# Mutating a nanobody against a bacterial P-II nitrogen regulator

The target, a bacterial P-II family nitrogen regulator: MKEIIAYIKPHKLSDVTLALQKVEGLRGISVSEVKGFGRREGQEHACKIDSLLDFAPYARIEIFCNDDLADKLISIVNEVAYTGIRGDGKIYVLNVQQAIKIGKGAINA

The starting nanobody (VHH): EVQLVESGGGVVQPGGSLRLSCVASRITVSLRNMAWYRQTPGNQRDWLATIMPDGFSFYADSVKGRFTVSRDNAKNTVYLQMNSLRPEDTALYYCRDSTTDYWGQGTLVTVSS

The site is a largely helical face of the target. One stretch supplies Asp15, Leu18, Ala19 and Lys22, and another supplies Lys72, Ser75, Ile76, Glu79 and Val80. Val23, Tyr82, Thr83 and Ile85 lie in adjoining loops. The nanobody meets this surface with CDR2, CDR3 and framework residues such as Tyr37, Trp47 and Asp61. Residues are numbered sequentially along each chain, not by an antibody scheme.

Nothing here is measured in a lab: structures and outcomes alike are computed predictions. Each design carries one or two nanobody mutations and is compared with the parent sequence, the best design up to that point.

## Around the target's Glu79 and Ala19

The first design has tyrosine in place of Arg96, in CDR3, and predicted affinity falls sharply. Arg96 forms a salt bridge with the target's Glu79 and rests against its Tyr82. Tyrosine could offer packing but no positive charge, which may explain the loss, although the mutant yields no reliable complex to inspect.

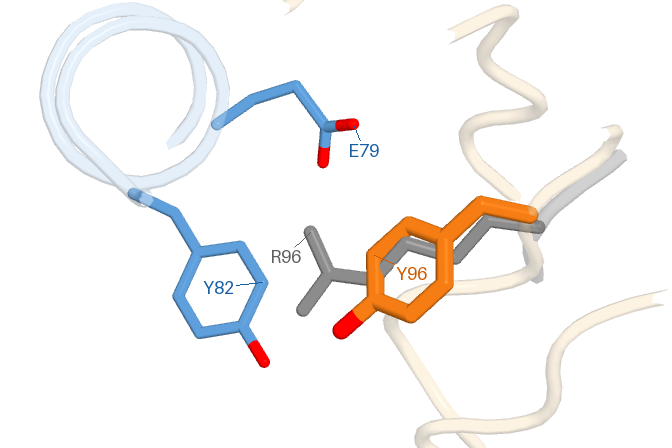
Tyrosine in place of Arg96 near target Glu79 and Tyr82, with the old side chain gray, the new one orange and target residues blue. In every panel, a dashed line is a polar contact in that particular model; the text goes by what most predictions agree on, which may be fewer bonds.

Aspartate in place of Ala35 in CDR1, together with isoleucine in place of Phe58 in CDR2, is expected to reduce affinity greatly. Ala35 grazes the target's Glu79, while Phe58 covers its Ala19, Ile76, Glu79 and Val80. Aspartate might repel the glutamate, and branched isoleucine might fit the patch poorly. The binding mode becomes uncertain, and neither mutation can be singled out.

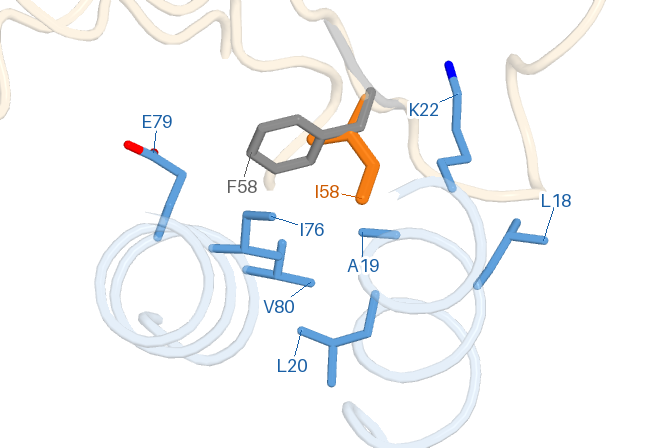
Isoleucine in place of Phe58, overlaid on the parent pose, with target Ala19, Ile76, Glu79 and Val80.

With arginine in place of Phe58 as the only mutation, predicted affinity falls steeply and no dependable pose emerges. The target surface under the phenyl ring is mostly nonpolar, so the cost of burying a charge there is a likely cause.

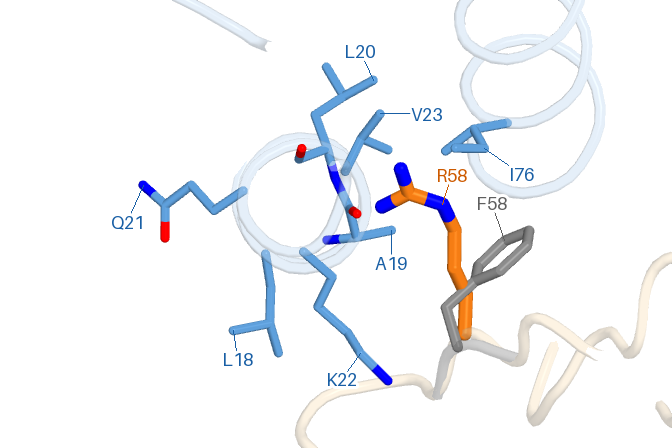
Arginine in place of Phe58, overlaid on the parent pose, with target Leu18, Ala19, Lys22 and Ile76.

## CDR2 between the target's Lys22 and Lys72

Tryptophan in place of Phe56, paired with leucine in place of Ser57, is expected to reduce affinity. The larger ring keeps phenylalanine's contacts with the target's Lys22, Val23 and Lys72, and also reaches Ile76. Leu57, however, lacks the backbone hydrogen bond that Ser57 makes to Lys22. Since that bond needs no particular side chain, its loss suggests that the loop has shifted, and either mutation could be responsible.

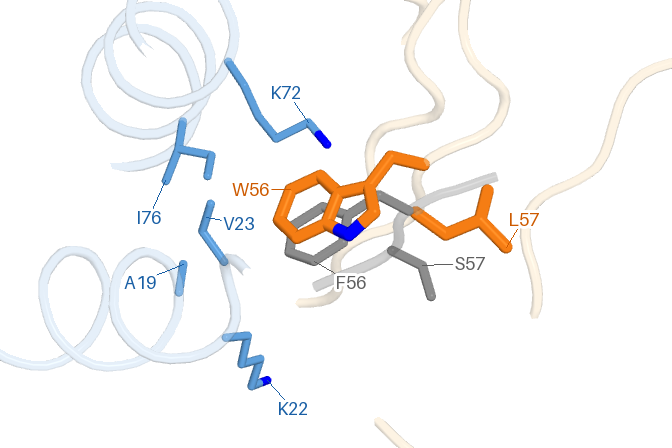
Tryptophan in place of Phe56 and leucine in place of Ser57, with target Lys22, Val23, Lys72 and Ile76.

Proline in place of Phe56 brings a large fall in predicted affinity. It removes the aromatic ring that lies against the target's Val23, Lys22 and Lys72, and it restricts the backbone. Either effect could matter, but the modelled complex is too uncertain to say.

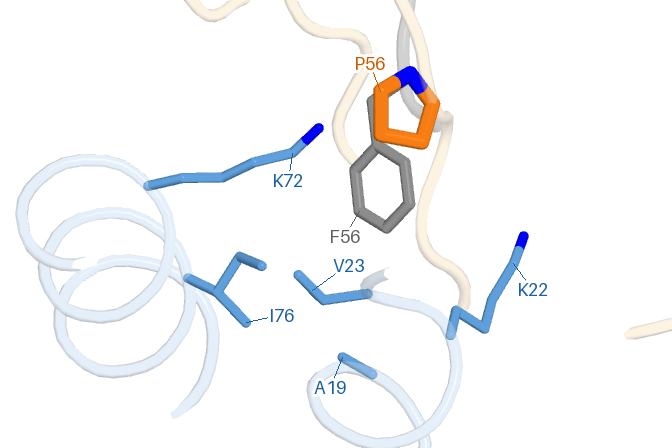
Proline in place of Phe56, overlaid on the parent pose, with target Lys22, Val23 and Lys72.

Predicted affinity falls with phenylalanine in place of Met52 and glutamate in place of Ser57. Phe52 meets the target's Lys72 and Ser75 as methionine does, but position 57 loses its backbone bond to Lys22. Around the target's Glu79, the nanobody's Ser98 gains packing, while Phe58 loses contact and Arg96 loses its salt bridge. The pair appears to disturb the interface well beyond the mutated positions.

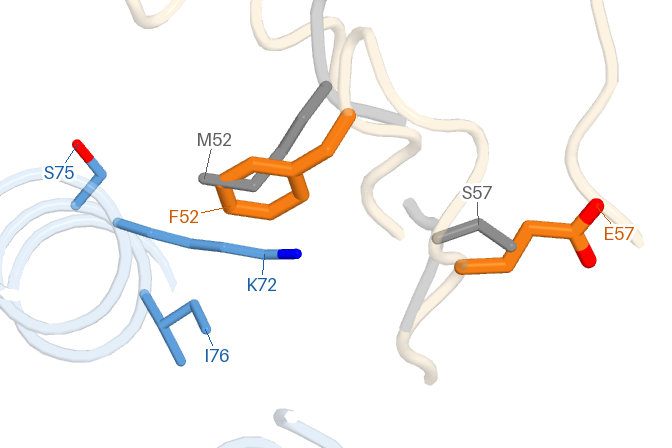
Phenylalanine in place of Met52 and glutamate in place of Ser57, with target Lys72, Ser75 and Ile76.

Tyrosine in place of Asp54 is expected to reduce affinity severely. Asp54 forms a salt bridge with the target's Lys72, which a neutral ring cannot reproduce. The mutant finds no convincing pose, suggesting that this charge pair helps hold CDR2 in position.

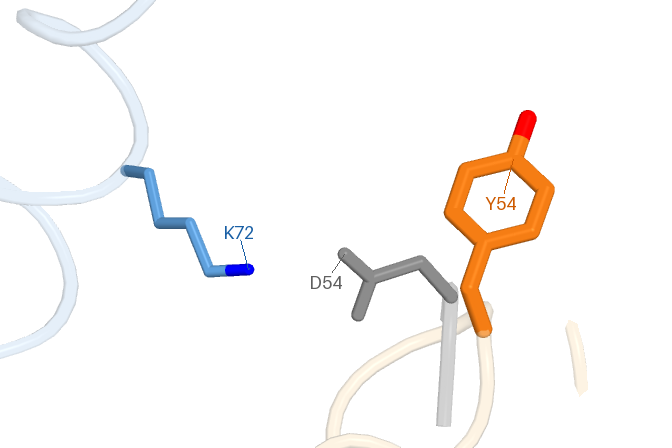
Tyrosine in place of Asp54, overlaid on the parent pose, with target Lys72.

## CDR1 and the edge of the site

With tyrosine in place of Ala35, predicted affinity falls a long way. Alanine's methyl group only brushes the target's Glu79, which the nanobody's Tyr37, Thr50, Arg96 and Ser98 already surround. There may be no room for a ring, though no trustworthy structure shows a clash.

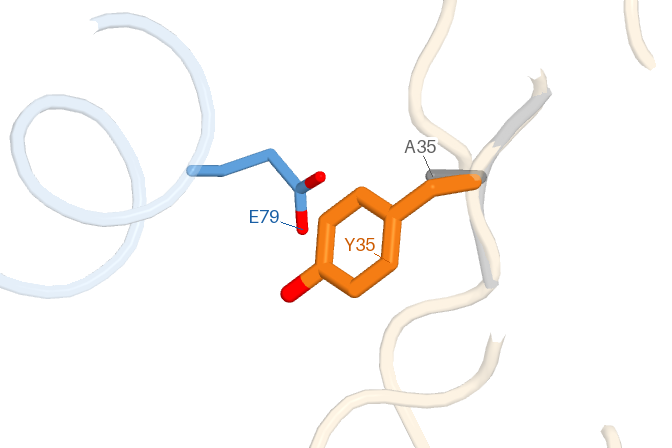
Tyrosine in place of Ala35, overlaid on the parent pose, with target Glu79.

Isoleucine in place of Thr28 leaves predicted affinity essentially unchanged. Neither side chain makes lasting contact with the target, so the added hydrophobic surface has nothing there to cover. The parent sequence stays as it is.

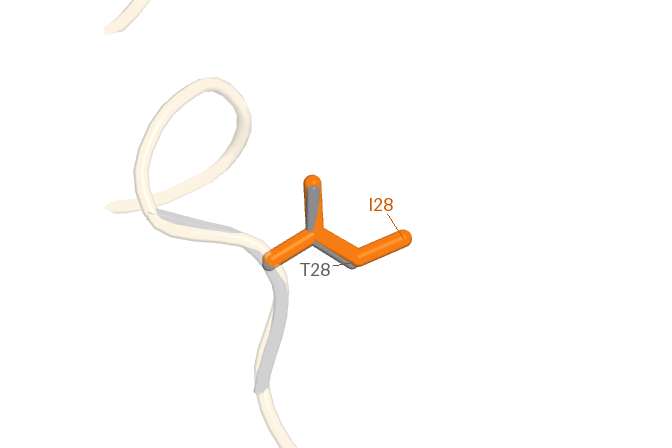
Isoleucine in place of Thr28, with no target residue close enough to be drawn.

Serine in place of Asn33 is expected to reduce affinity. Asparagine lightly touches the target's Ser75 and Glu79, whereas the shorter serine reaches only Ser75. Even this modest filling of the interface edge seems to be useful.

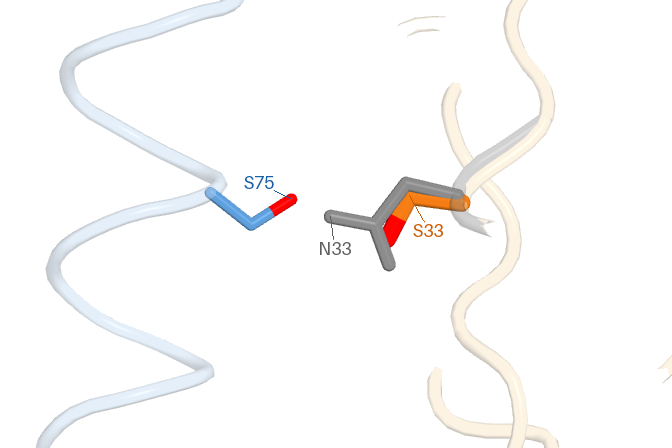
Serine in place of Asn33, with the parent overlaid on the new pose, beside target Ser75.

Predicted affinity falls heavily with tyrosine in place of Asn33. The ring is much larger than the amide that skims the target's Ser75 and Glu79, and may be hard to accommodate. With no well-defined complex, that remains a guess.

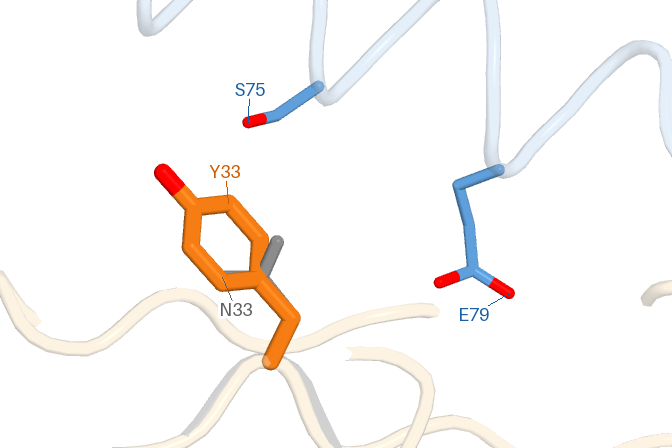
Tyrosine in place of Asn33, overlaid on the parent pose, with target Ser75 and Glu79.

With leucine in place of Asn33, predicted affinity rises. Leucine makes the same light contacts with the target's Ser75 and Glu79, while the nanobody's Tyr37 and Trp103 stop packing against the target's Tyr82. These contacts do not explain the gain. One possibility is that leucine fills similar space without a polar amide that must shed water. Leu33 joins the parent sequence.

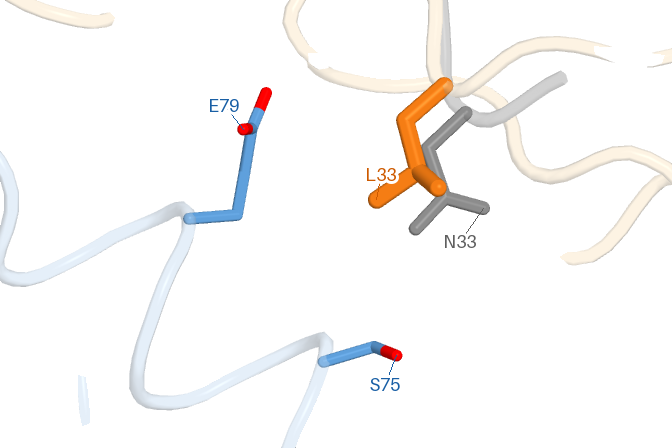
Leucine in place of Asn33, with target Ser75 and Glu79.

## CDR2 and its neighbors along the helices

Methionine in place of Phe58 is expected to enhance affinity. It covers the same target residues, Ala19, Ile76, Glu79 and Val80, while the nanobody's Met52 loses contact with the target's Lys72. With no new partner, the benefit may come from shape: a flexible, unbranched, nonpolar chain can adapt to a surface that a rigid ring fits less closely. The parent sequence now carries Leu33 and Met58.

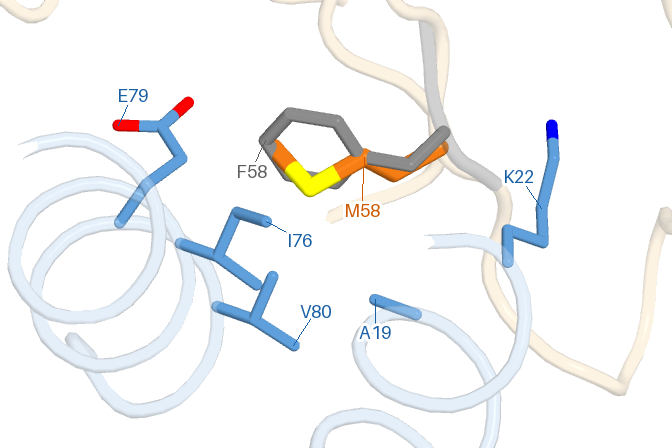
Methionine in place of Phe58, with target Ala19, Ile76, Glu79 and Val80.

Arginine in place of Leu33 makes predicted affinity fall sharply. Yet it forms a salt bridge with the target's Glu79, which leucine only grazes. The bridge may not repay the cost of fitting a long, charged side chain beside a glutamate that already has polar partners. An attractive new contact does not guarantee a better design.

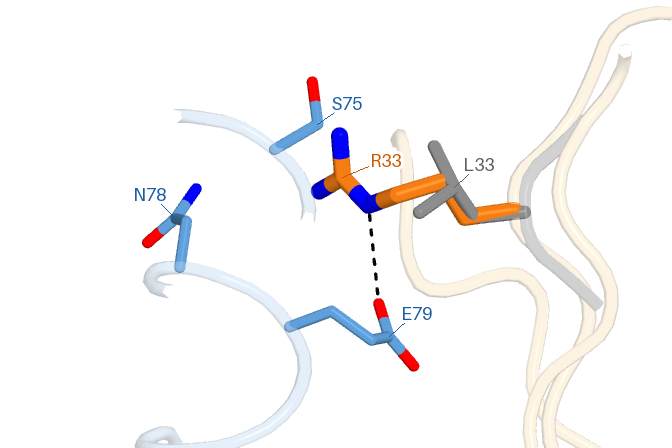
Arginine in place of Leu33, with target Ser75, Asn78 and Glu79.

Glutamate in place of Ser57, combined with histidine in place of Tyr59, is expected to enhance affinity. Glu57 retains the backbone hydrogen bond to the target's Lys22, and His59 skims its Leu18 and Lys22 as tyrosine does. A negative charge near the lysine could help, but no salt bridge appears and the contacts leave the gain unexplained. Glu57 also occurs in the earlier design with Phe52, where predicted affinity falls, so the credit belongs to the pair in this background. Both mutations enter the parent sequence.

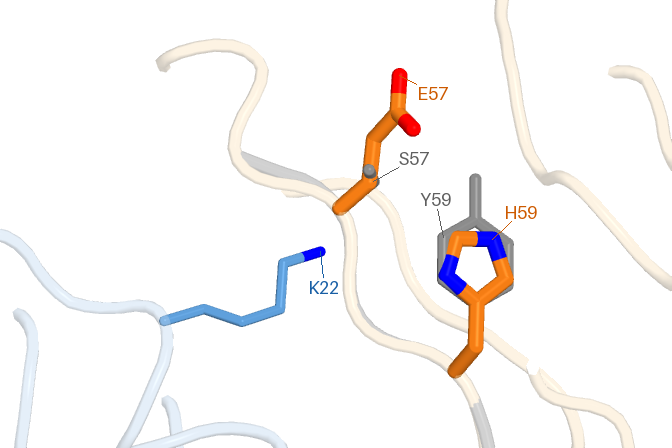
Glutamate in place of Ser57 and histidine in place of Tyr59, with target Lys22.

Predicted affinity falls drastically with aspartate in place of Met58 and lysine in place of Ser98, in CDR3. In the parent sequence, Met58 lies on the target's Ala19, Ile76 and Val80, and Ser98 hydrogen bonds to its Glu79. Aspartate brings a charge to the nonpolar patch, and lysine may be too long for serine's place. No credible pose results, and the two effects cannot be separated.

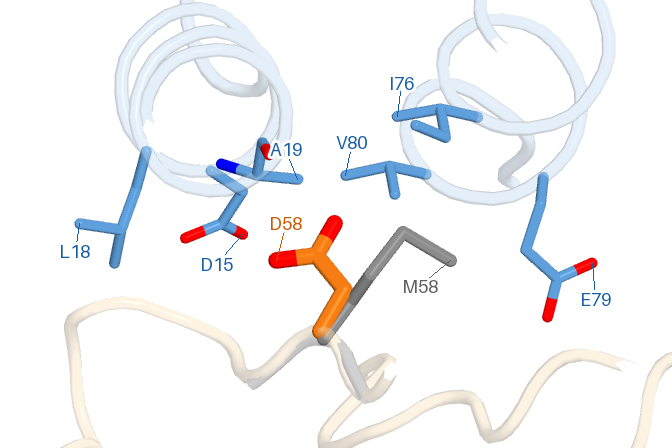
Aspartate in place of Met58, overlaid on the parent pose, with target Ala19, Ile76 and Val80.

Glutamine in place of Asp54, along with tryptophan in place of Phe56, is expected to reduce affinity substantially. Glutamine lacks the charge for a salt bridge with the target's Lys72, and tryptophan enlarges a ring already nestled among its Lys22, Val23, Lys72 and Ile76. The result echoes earlier losses at both positions, but the pose is unresolved and neither mutation is isolated.

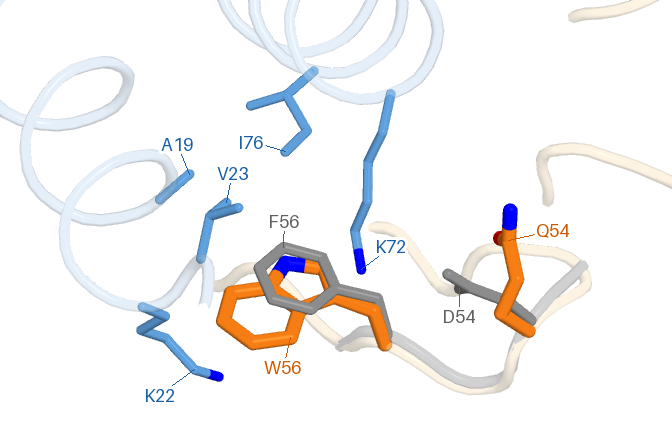
Glutamine in place of Asp54 and tryptophan in place of Phe56, overlaid on the parent pose, with target Lys22, Val23, Lys72 and Ile76.

## The target's Ser75 and Glu79

With tyrosine in place of Leu33, predicted affinity falls. In this background the ring does find a place, hydrogen bonding to the target's Ser75 and packing against Ser75 and Glu79, far more contact than leucine makes. Meanwhile the nanobody's Met52 comes away from the target's Ile76. Bulk at position 33 may therefore cost packing elsewhere.

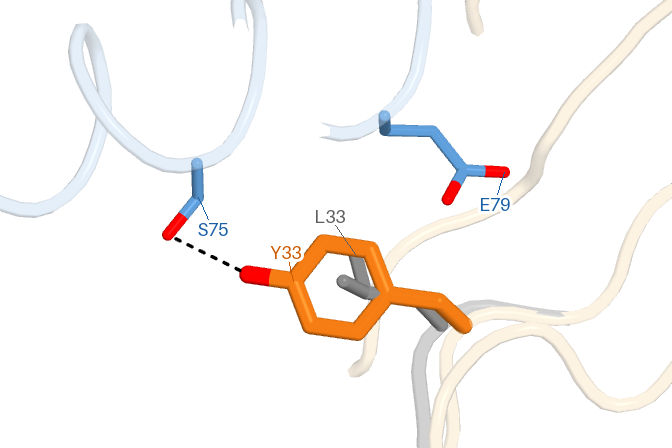
Tyrosine in place of Leu33, with target Ser75 and Glu79.

Isoleucine in place of Thr50, in CDR2, causes a large fall in predicted affinity. It still packs against the target's Glu79 but lacks the hydroxyl with which threonine hydrogen bonds to it. The nanobody's Tyr37 and Arg96 regain a hydrogen bond and a salt bridge to Glu79 that the parent sequence no longer makes. However, Glu57 loses its backbone bond to the target's Lys22, and Met58 leaves Ile76 and Val80. The new bonds apparently cannot make up for a loosened CDR2.

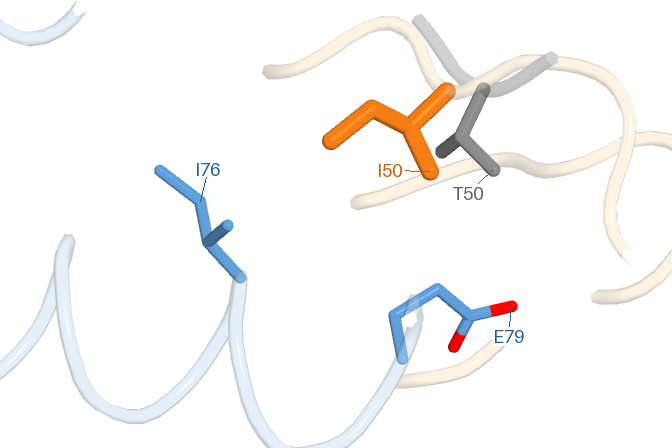
Isoleucine in place of Thr50, with target Ile76 and Glu79.

## What this target wants from a binder

The best design overall carries Leu33, Glu57, Met58 and His59. Its modelled interface is well defined, and its predicted affinity is far above that of the starting nanobody.

Its sequence: EVQLVESGGGVVQPGGSLRLSCVASRITVSLRLMAWYRQTPGNQRDWLATIMPDGFEMHADSVKGRFTVSRDNAKNTVYLQMNSLRPEDTALYYCRDSTTDYWGQGTLVTVSS

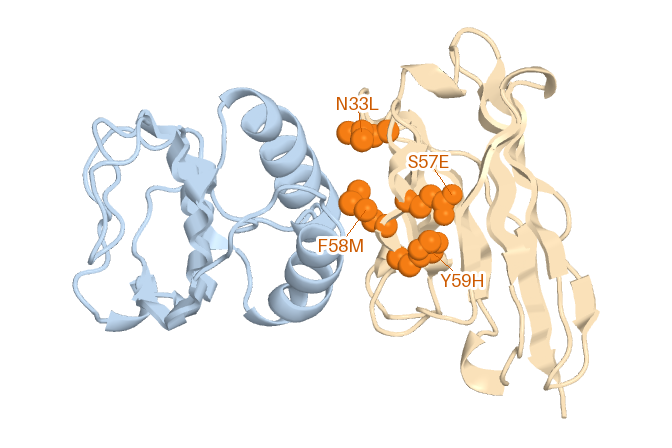
The final complex, with the target pale blue, the nanobody pale orange and the side chains that differ from the start as orange spheres.

The predictions favor an interface carried mainly by CDR2. The target's Ala19, Ile76 and Val80 suit a flexible nonpolar residue at position 58, with methionine preferred to phenylalanine. Phe56 supplies a ring between the target's Lys22 and Lys72, Met52 rests on Ile76, and Asp54 provides the negative charge for Lys72. The backbone at position 57 hydrogen bonds to Lys22, with Glu57 and His59 favored as a pair.

The target's Glu79 takes hydrogen bonds from the small hydroxyl side chains of Thr50 and Ser98. Nearby, the predictions favor alanine at position 35 and a medium-sized nonpolar residue, leucine, at 33. Arg96 is preferred to tyrosine, although in the final complex it packs on the target's Tyr82 without its original salt bridge. Framework residues, left unmutated, complete the interface: Trp47, Asp61 and Lys64 around the target's Asp15, Leu18 and Val80, and Gln44 on its Ile85.

The predictions argue against a charge at position 58, proline at 56, bulky side chains at 33 or 35, and removing Asp54's charge or Thr50's hydroxyl. They favor a well-seated CDR2 over extra bonds to Ser75 or Glu79.